Changing an antibody Fv against a peptidylprolyl isomerase

The starting design is an antibody Fv that sits on its target, a mammalian peptidylprolyl isomerase, mainly through its heavy-chain loops. Computation, not measurement, supplies every structure here and every verdict on whether a change helps, harms or maintains binding.

Starting design: VH: QVQLVQSGAEVKKPGASVKVSCKASGYDSYNANDHWVRQAPGQGLEWMGYIVLLSGEAKYNEKFRGKATMTSDTSASTAYMELSSLRSDDTAVYYCARVFLLLPRFYYWGQGTTVTVSS VL: DIVMTQSPSTLSASVGDRVTITCKASQDILRGVAWYQQKPGKAPKLLISDASFLQSGVPSRFSGSGSGTEFTLTISSLQPDDFATYFCQQYLSGELTFGQGTKLEIK

Target: MGVQVETISPGDGRTFPKRGQTCVVHYTGMLEDGKKFDSSRDRNKPFKFMLGKQEVIRGWEEGVAQMSVGQRAKLTISPDYAYGATGHPGIIPPNATLVFDVELLKLE

The predicted pose of the binder on its target:
Amino acid sequence: MGVQVETISPGDGRTFPKRGQTCVVHYTGMLEDGKKFDSSRDRNKPFKFMLGKQEVIRGWEEGVAQMSVGQRAKLTISPDYAYGATGHPGIIPPNATLVFDVELLKLE
Amino acid sequence: QVQLVQSGAEVKKPGASVKVSCKASGYDSYNANDHWVRQAPGQGLEWMGYIVLLSGEAKYNEKFRGKATMTSDTSASTAYMELSSLRSDDTAVYYCARVFLLLPRFYYWGQGTTVTVSS
Amino acid sequence: DIVMTQSPSTLSASVGDRVTITCKASQDILRGVAWYQQKPGKAPKLLISDASFLQSGVPSRFSGSGSGTEFTLTISSLQPDDFATYFCQQYLSGELTFGQGTKLEIK
């Protein structure tokens, strides 16, 4: 269990995020059945977070760290790497597996 | 950096109402739950309920049902809590504590809003 | 309702002391515990999540342990800045429940 990273489009294969770097991504988040719950693409504004600072759920910390710049990947995240038994009330049900379509646009 | 800024201190008379705001900056996600927590003078922290910002759906601690009304303005990333029929024992500091989707399950806290109810 | 019972309610200690604060849940909450520090007139500051996960920027002298129903916060060598009130909090249920608090005072 954890996070599975499946490439949709390859990145440069050499520039990977390091702890302390800011990752700039576009993402679409879905429940396992494909129901969308969030998307930076709908806002037309990339999402930024600093790797290794507990700014995102564990599945993203470990999943995005495996991506190279330019890569678009499907991240399948088990509940224990996401919101677990509590979920995110009103949005993510208890014990939900999450699927994210993430594109690593750049590092800053 | 995510910051929550609450509205300023209020002094009210018994029977009045007050509306406290909590606005987030530094984060562009609409998907957050905003919790309200009160702390009476010299007392601990007491959970009042939460609102889902995107949907406006709220869940209340039964102690505060009918006393507190939570609403949201998702476009402004702002949550509101209104307290009605104020009594002197409603005197407290009221905090918003917000958990954002994508972020780990821990809360960002506003600075607190002091509401004083006195004759 | 999950009840969080915190002990002691007041703790007197000197700089350099090791102190331990205990929090007991009325039912199994796995590792769904956070610890906060609060100073007068300030909002609570998150120290530890997931029972033992130290937050960024929190000094390493703070540590947490436990699972299930019993949890501890330990400060290994007390510093002047550590005199404050400490709260445990459960969040497994999606509702927040706080311990009564422990006031850590200078001896």
């Amino acid at each position: 269990m954890g996070v599975q990273v499946e490439t949709i489009s390859p990145g440069d294969g050499r520039t990977f995020p390091k702890r302390g770097q800011t990752c700039v991504v576009h993402y679409t988040g879905m429940l396992e059945d494909g129901k969308k719950f969030d998307s930076s693409r709908d806002r037309n504004k990339p999402f930024k977070f600093m790797l290794g600072k507990q700014e995102v759920i564990r599945g993203w910390e470990e999943g995005v760290a495996q991506m190279s710049v330019g890569q678009r990947a499907k991240l399948t995240i088990s509940p224990d790497y996401a919101y677990g038994a509590t979920g995110h009330p009103g949005i993510i049900p208890p014990n939900a597996t999450l699927v994210f379509d993430v594109e690593l646009l750049k590092l800053e | 950096q995510v910051q929550l800024v609450q509205s300023g201190a209020e002094v009210k008379k018994p029977g009045a109402s007050v509306k406290v705001s909590c606005k987030a900056s530094g984060y562009d996600s609409y998907n957050a739950n905003d919790h309200w927590v009160r702390q009476a003078p010299g007392q601990g922290l007491e959970w009042m309920g939460y609102i889902v910002l995107l949907s406006g759906e709220a869940k209340y601690n039964e102690k505060f049902r009918g006393k507190a009304t939570m609403t949201s303005d998702t476009s402004a990333s702002t949550a509101y809590m209104e307290l009605s029929s104020l009594r002197s024992d409603d005197t407290a500091v009221y905090y918003c504590a917000r958990v954002f989707l994508l972020l780990p399950r821990f809360y960002y806290w506003g600075q607190g809003t002091t509401v004083t109810v006195s004759s | 309702d999950i009840v969080m019972t915190q002990s002691p309610s007041t703790l007197s200690a000197s700089v350099g002391d090791r102190v331990t604060i205990t929090c007991k849940a009325s039912q199994d909450i796995l590792r769904g515990v956070a610890w906060y520090q609060q100073k007068p007139g300030k909002a609570p500051k998150l120290l530890i999540s997931d029972a033992s996960f130290l937050q960024s920027g929190v000094p390493s002298r703070f540590s947490g342990s436990g699972s299930g129903t019993e949890f501890t916060l330990t400060i290994s060598s007390l510093q002047p800045d550590d005199f404050a009130t400490y709260f445990c909090q459960q969040y497994l249920s999606g509702e927040l429940t706080f311990g009564q608090g422990t006031k850590l005072e200078i001896k």

HC and LC mark the antibody's heavy and light chains, and residues without either prefix belong to the target. Numbering runs sequentially along each chain, not by an antibody scheme.

CDR-H3 supplies the core. HC Leu101 lies against Phe37, Asp38, Tyr83, His88, Ile91 and Ile92, while HC Leu102 nestles among the target's aromatic Tyr27, Phe47, Trp60 and Phe100. In CDR-H1, HC Asp28 forms a salt bridge with Lys45, and HC Asn31 and HC Asn33 hydrogen-bond to the target's backbone. CDR-H2 covers the loop from Pro89 to Ile91. Each mutant is made from, and compared with, the best design so far, called the incumbent.

1. Q: HC Leu101Glu and HC Leu102Met replace the core leucines. LC Tyr91Glu and LC Gly94Glu alter residues that graze Thr86. What do you expect? A: The mutant is a poorer predicted binder. It cannot be placed reliably on the target, so its contacts are unknown. Burying a carboxylate among hydrophobic residues and beside Asp38 is a plausible cost, though no change is isolated.

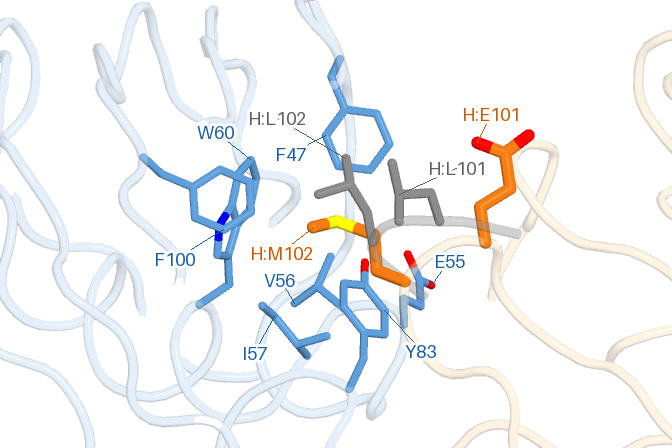
HC Leu102Met and HC Leu101Glu near Phe47, Trp60 and Tyr83, with old side chains gray, new ones orange and target residues blue. Throughout, dashed lines are the polar contacts of just the one model drawn; the text follows the consensus of the predictions, so the two can differ.

2. Q: HC Tyr30 touches Arg43, HC Val99 touches His88, HC Arg105 hydrogen-bonds to Thr86 and the Tyr83 backbone, and LC Leu54 has no stable contact. How do HC Tyr30His, HC Val99Asn, HC Arg105Tyr and LC Leu54Lys fare? A: Together they are predicted to weaken binding. No dependable binding mode emerges. Losing the arginine's hydrogen bonds may contribute, but the blame cannot be apportioned.

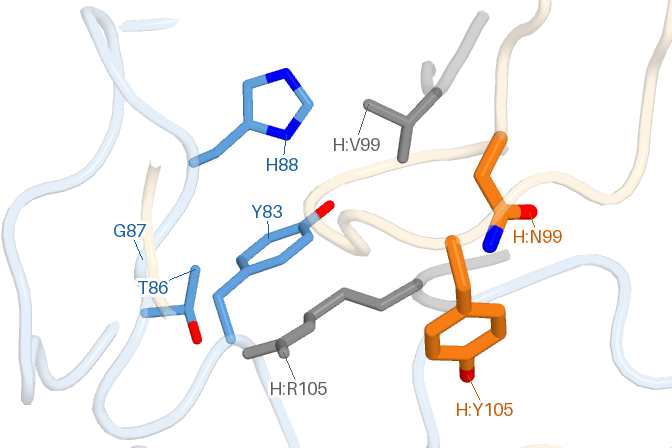
HC Arg105Tyr and HC Val99Asn, laid onto the incumbent's pose, near Tyr83, Thr86 and His88.

3. Q: HC Val99, at the start of CDR-H3, rests against His88. What does HC Val99Arg do alone? A: It is predicted to strengthen binding greatly, and this mutant becomes the incumbent. The arginine keeps the His88 contact and adds a hydrogen bond to it through its own backbone. HC Pro104 now meets Tyr83, HC Arg105 bonds to Gln54 and HC Phe106 reaches Glu55, while HC Leu102 loses its backbone bonds to Ile57 and Tyr83 and its contact with target Phe100. The gain may reflect the whole loop settling differently in this design.

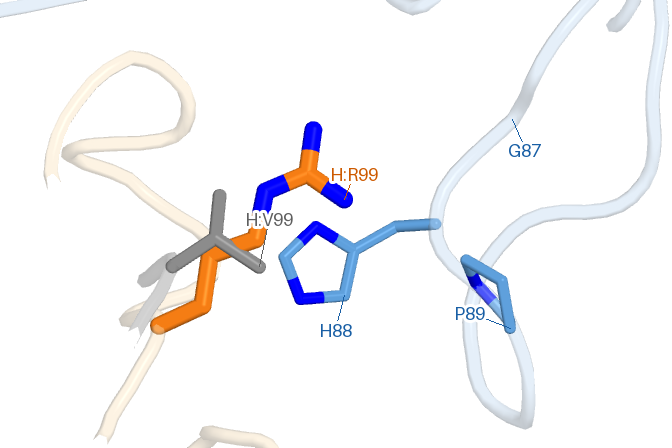
HC Val99Arg beside Gly87, His88 and Pro89.

4. Q: HC Val52 covers Gly90 and Ile91, HC Leu101 fills the core, HC Phe106 meets Glu55 and LC Phe53 meets Gln54. What follows from HC Val52Pro, HC Leu101Ile, HC Phe106Met and LC Phe53Thr? A: A far poorer predicted binder results. The isoleucine keeps most core contacts but loses both packing and a backbone hydrogen bond with Tyr83. The other new residues make no lasting contact, so losses at several sites probably add up.

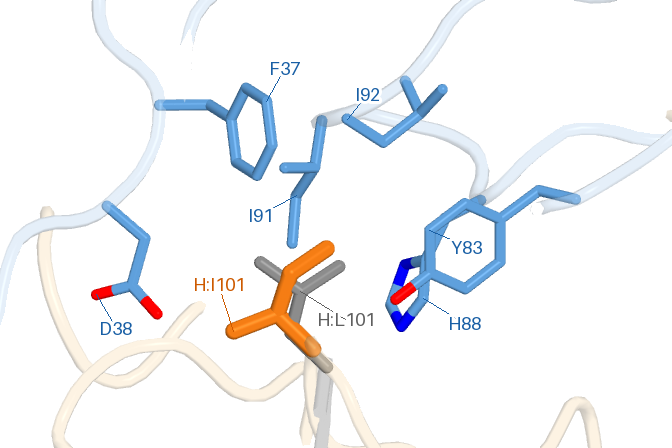
HC Leu101Ile among Phe37, Tyr83, His88 and Ile91.

5. Q: HC Arg99 touches His88 and hydrogen-bonds to it. What happens with HC Arg99Lys, which keeps the positive charge? A: Binding is predicted to weaken sharply. Lysine still touches His88 but lacks the backbone bond. HC Asn33 also loses a bond to His88, and HC Leu101 and HC Pro104 loosen their hold on Tyr83. Charge alone apparently cannot reproduce the arrangement seen with arginine.

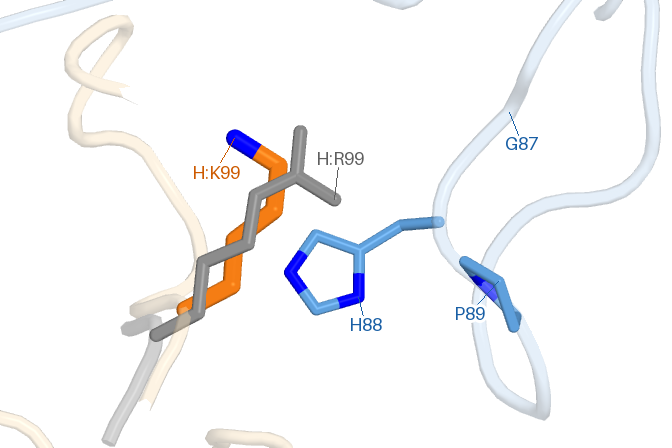
HC Arg99Lys beside Gly87, His88 and Pro89.

6. Q: LC Gly32, in CDR-L1, has no regular partner on the target. What does LC Gly32Tyr do? A: Predicted binding stays about the same, and the incumbent stands. The tyrosine lies against Ala85 and hydrogen-bonds to its backbone. Elsewhere contacts are both gained and lost, the bond from HC Asn33 to His88 among the losses, so the effects may cancel.

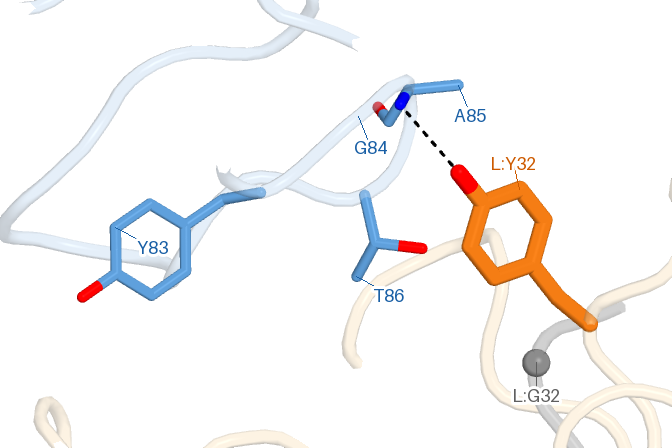
LC Gly32Tyr near Gly84, Ala85 and Thr86.

7. Q: HC Ser29 skims the target near Arg43, HC Tyr30 leans on that arginine, HC Arg105 bonds to Gln54 and HC Phe106 touches Glu55. What of HC Ser29Glu, HC Tyr30Phe, HC Arg105Leu and HC Phe106Tyr? A: This is a much poorer predicted binder. HC Phe30 keeps Arg43, but the other new residues do not engage, and HC Pro104 leaves Tyr83. A looser CDR-H3 grip around Gln54 and Glu55 is one likely cause.

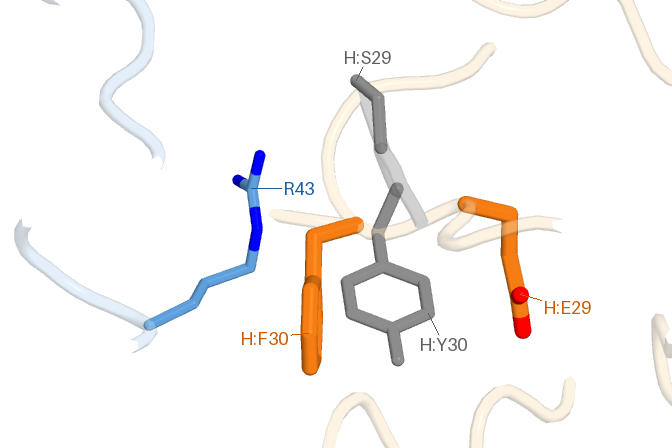
HC Ser29Glu and HC Tyr30Phe near Arg43, with the incumbent laid onto the new pose.

8. Q: The ring of HC Tyr30 lies against Arg43. How does the smaller side chain of HC Tyr30Thr compare? A: It leaves predicted binding essentially unchanged and is not adopted. Threonine touches Phe47 instead, seemingly trading one contact for another of similar worth.

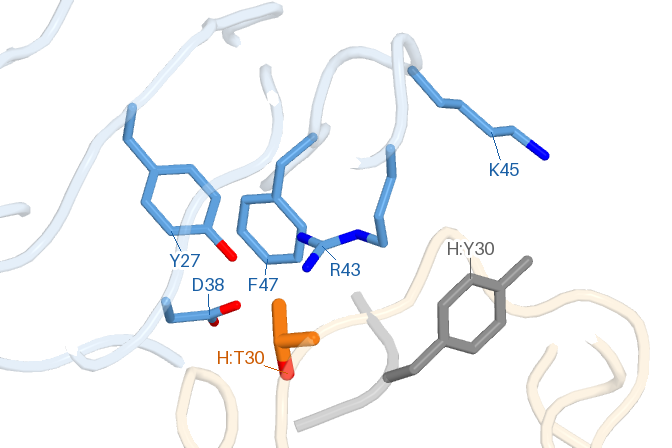
HC Tyr30Thr near Arg43, Lys45 and Phe47.

9. Q: HC Asn33 hydrogen-bonds to His88 and the Pro89 backbone, and LC Leu30 brushes Ala85. What if HC Asn33Thr and LC Leu30Ile are combined with HC Tyr30Thr and LC Gly32Tyr? A: The set is predicted to weaken binding. HC Thr33 preserves the asparagine's bonds, HC Thr30 meets Phe47, LC Tyr32 covers Ala85 and Thr86, and LC Ile30 stands clear. These local contacts do not explain the decline. It may arise in the core, where HC Leu101 loses Ile91 and its bond to Tyr83.

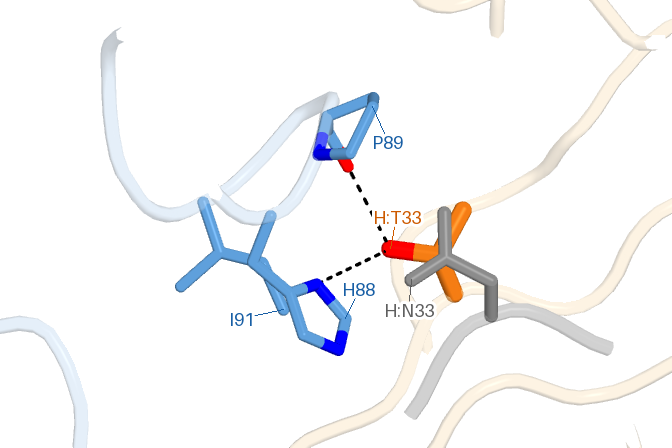
HC Asn33Thr beside His88, Pro89 and Ile91.

10. Q: HC Asn31 bonds to the Phe37 backbone, HC Asn33 and HC Arg99 hold His88, and LC Gly94 just reaches Pro89. Where do HC Asn31Ala, HC Asn33Asp, HC Arg99Ser and LC Gly94Thr lead? A: They give a far poorer predicted binder, whose position on the target is uncertain. Alanine cannot supply the amide's hydrogen bond, and disturbing the partners of His88 at the same time may compound that loss.

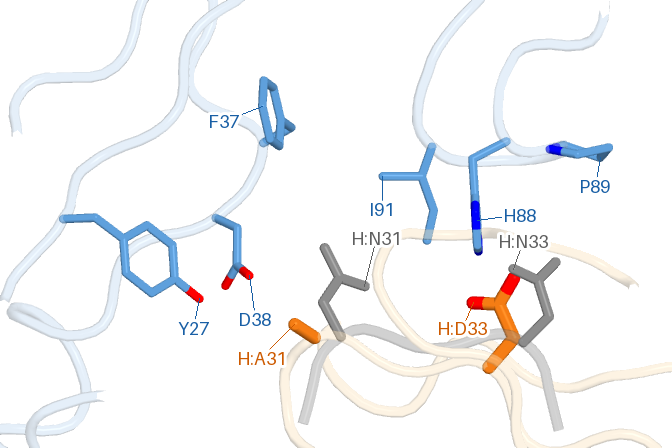
HC Asn31Ala and HC Asn33Asp, laid onto the incumbent's pose, near Phe37, Asp38, His88 and Pro89.

11. Q: LC Leu92, in CDR-L3, sits against Thr86. What is the effect of LC Leu92Gln? A: Predicted binding holds roughly level, so the leucine stays. Glutamine keeps the contact and adds a hydrogen bond to Thr86, which perhaps only repays the cost of taking these polar groups from water.

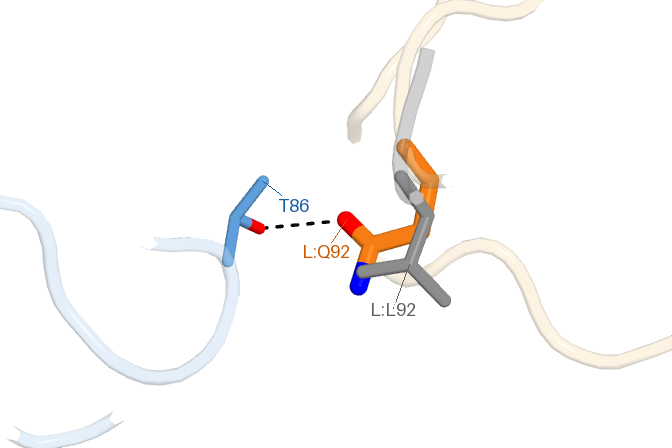
LC Leu92Gln beside Thr86.

12. Q: Besides bonding to the Phe37 backbone, HC Asn31 touches Asp38 and Ile91. How does an aromatic ring serve here, in HC Asn31Phe? A: The change is predicted to weaken binding greatly. The ring contacts Phe37, Asp38 and Arg43, but the hydrogen bond and the Ile91 contact are gone. This site appears to favor a compact polar group over hydrophobic bulk.

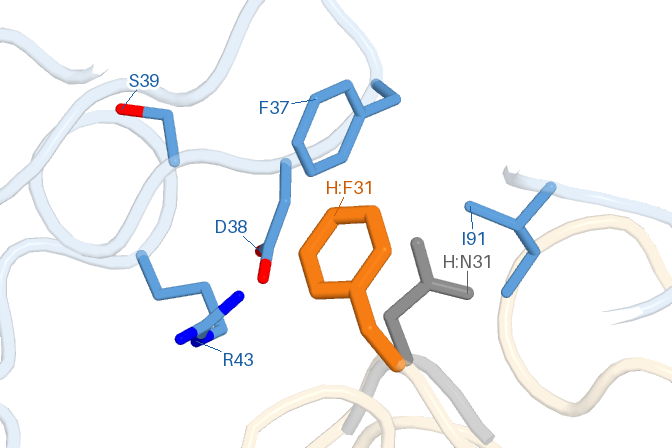
HC Asn31Phe among Phe37, Asp38, Arg43 and Ile91.

13. Q: HC Asn33 bonds to His88 and Pro89, HC Leu54 grazes Phe37, HC Phe100 grazes His88, and LC Gly32 is unengaged. What comes of HC Asn33Thr, HC Leu54Glu, HC Phe100Tyr and LC Gly32Tyr? A: The mutant is a better predicted binder and becomes the incumbent, carrying all four changes forward. HC Thr33 keeps the hydrogen bonds, HC Tyr100 remains marginal, and HC Glu54 sits near the like-charged Asp38. LC Tyr32 bonds to the Ala85 backbone and touches Thr86, while the backbones of LC Tyr91 and LC Leu92 gain bonds to Thr86. This broader light-chain grip may help, but LC Gly32Tyr alone is neutral, so credit goes to the combination.

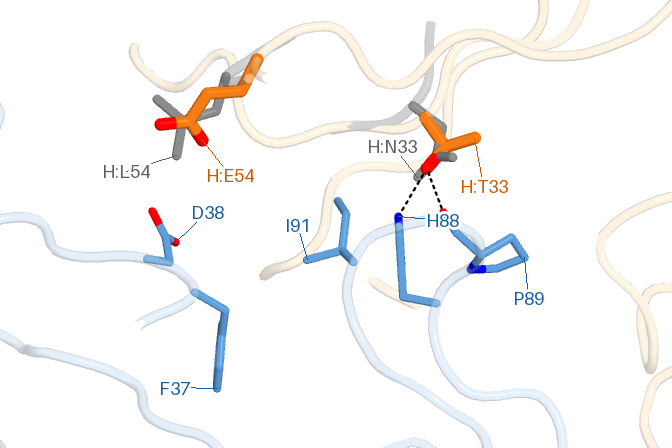
HC Asn33Thr and HC Leu54Glu with Phe37, Asp38, His88 and Pro89.

14. Q: HC Tyr27 lies against Phe47, HC Asn31 now bonds to Asp38 as well as Phe37, and the CDR-H3 leucines occupy the core. How do HC Tyr27Phe, HC Asn31Tyr, HC Leu101Arg and HC Leu102Tyr perform? A: Binding is predicted to weaken severely, and the modelled complex is unreliable. Charge and extra bulk probably suit the hydrophobic pocket badly, and HC Asn31 again gives up its amide for a ring.

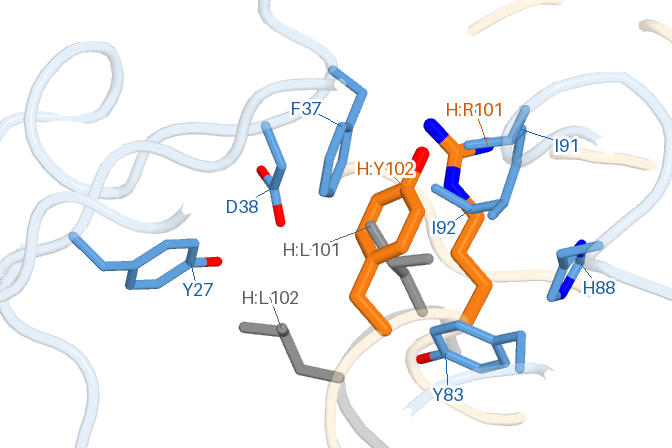
HC Leu102Tyr and HC Leu101Arg near Phe37, Asp38, Tyr83 and Ile91.

15. Q: HC Tyr30 still rests on Arg43. What does HC Tyr30Thr do in the present incumbent? A: Predicted binding is much the same, and tyrosine is retained. Threonine again meets Phe47. Other contacts shift, and the HC Asp28 salt bridge to Lys45 disappears, suggesting that it is either minor or compensated.

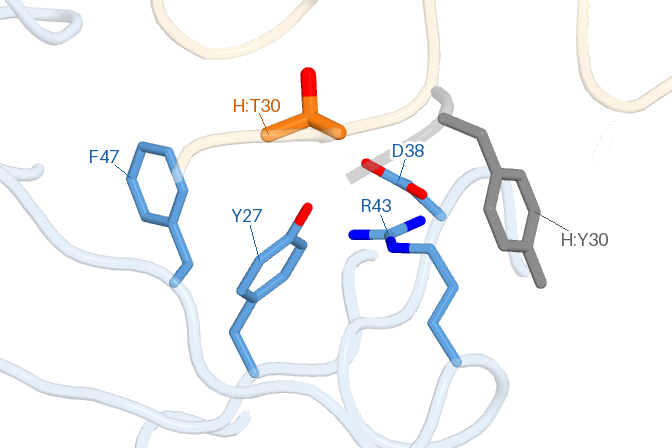
HC Tyr30Thr near Arg43 and Phe47, with the incumbent laid onto the new pose.

16. Q: HC Arg99 holds His88 and HC Phe106 touches Glu55, while HC Ser29 and LC Leu30 lightly brush Arg43 and Ala85 respectively. What about HC Ser29Tyr, HC Arg99Val, HC Phe106Ser and LC Leu30Glu? A: The mutant is a comparable predicted binder, and the incumbent remains. Valine now keeps both the His88 contact and the backbone bond. HC Tyr29 takes over Phe47 from HC Tyr27, HC Ser106 disengages, and LC Glu30 stays marginal. Arginine thus seems dispensable in this setting, perhaps because other changes support the loop or offset its loss.

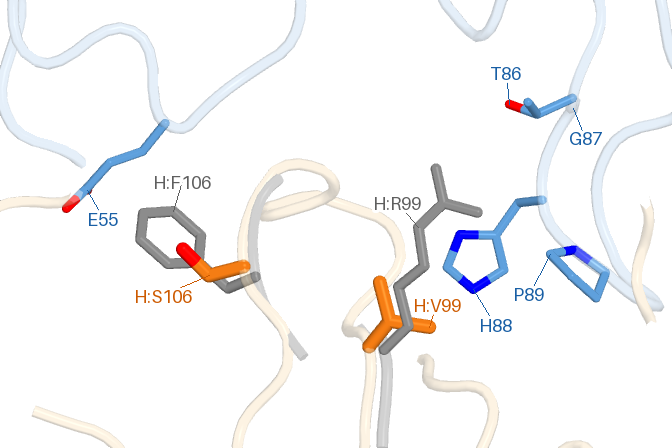
HC Arg99Val and HC Phe106Ser with Glu55, Thr86 and His88.

17. Q: HC Tyr27 meets Phe47, HC Asn31 bonds to Phe37 and Asp38, HC Ala32 skims Ile91 and LC Phe53 meets Gln54. What do you make of HC Tyr27Met, HC Asn31Ala, HC Ala32Trp and LC Phe53Glu? A: They yield a much poorer predicted binder with no trustworthy placement. Lost hydrogen bonds and crowding by tryptophan are both plausible causes.

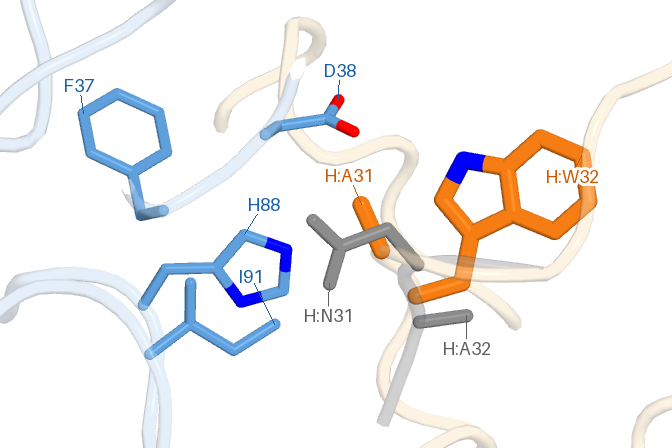
HC Ala32Trp and HC Asn31Ala near Phe37, Asp38, His88 and Ile91.

18. Q: HC Tyr27 sets its ring against Phe47. What happens when HC Tyr27Trp enlarges it? A: Predicted binding hardly moves, and the change is not kept. Tryptophan makes no consistent contact, which suggests that this position contributes little.

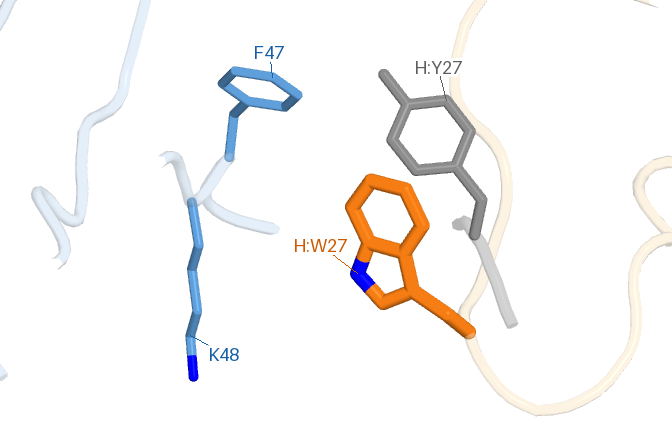
HC Tyr27Trp near Phe47 and Lys48.

The best design overall is mutant 13, a far better predicted binder than the start, with a confidently modelled interface. It carries HC Asn33Thr, HC Leu54Glu, HC Val99Arg, HC Phe100Tyr and LC Gly32Tyr.

Final design: VH: QVQLVQSGAEVKKPGASVKVSCKASGYDSYNATDHWVRQAPGQGLEWMGYIVLESGEAKYNEKFRGKATMTSDTSASTAYMELSSLRSDDTAVYYCARRYLLLPRFYYWGQGTTVTVSS VL: DIVMTQSPSTLSASVGDRVTITCKASQDILRYVAWYQQKPGKAPKLLISDASFLQSGVPSRFSGSGSGTEFTLTISSLQPDDFATYFCQQYLSGELTFGQGTKLEIK

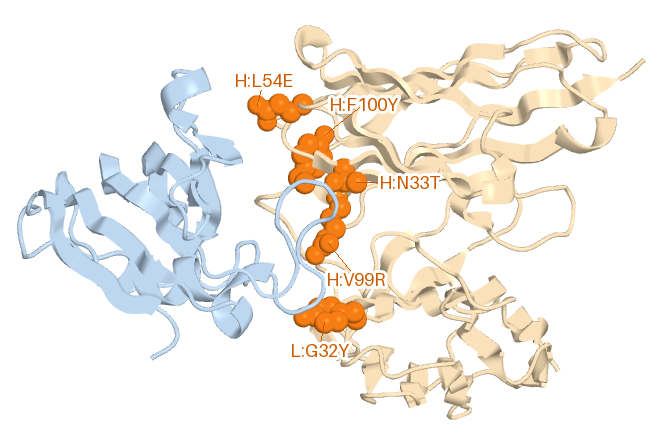
The whole final complex, with the target pale blue, the binder pale orange and side chains that differ from the start as orange spheres.

What, then, does this target want? The predictions favor leucines at HC 101 and HC 102 to fill its hydrophobic pocket, although these are only ever varied alongside other changes. They favor asparagine at HC 31 for the Phe37 backbone and Asp38, and a small hydrogen-bonding residue, threonine or asparagine, at HC 33 for His88 and Pro89. At HC 99, success tracks a backbone bond to His88: arginine brings it, lysine does not, and valine does so only in a later combination. HC Arg105 near Gln54 is worth keeping, and LC Tyr32 extends the interface over Ala85 and Thr86, though without a predicted gain alone.

HC 27, HC 30 and LC 92 tolerate the single changes tried. The predictions argue against charge or extra bulk in the core, against replacing the HC Asn31 amide with a ring or alanine, and against combinations that loosen CDR-H3 from Tyr83 and His88.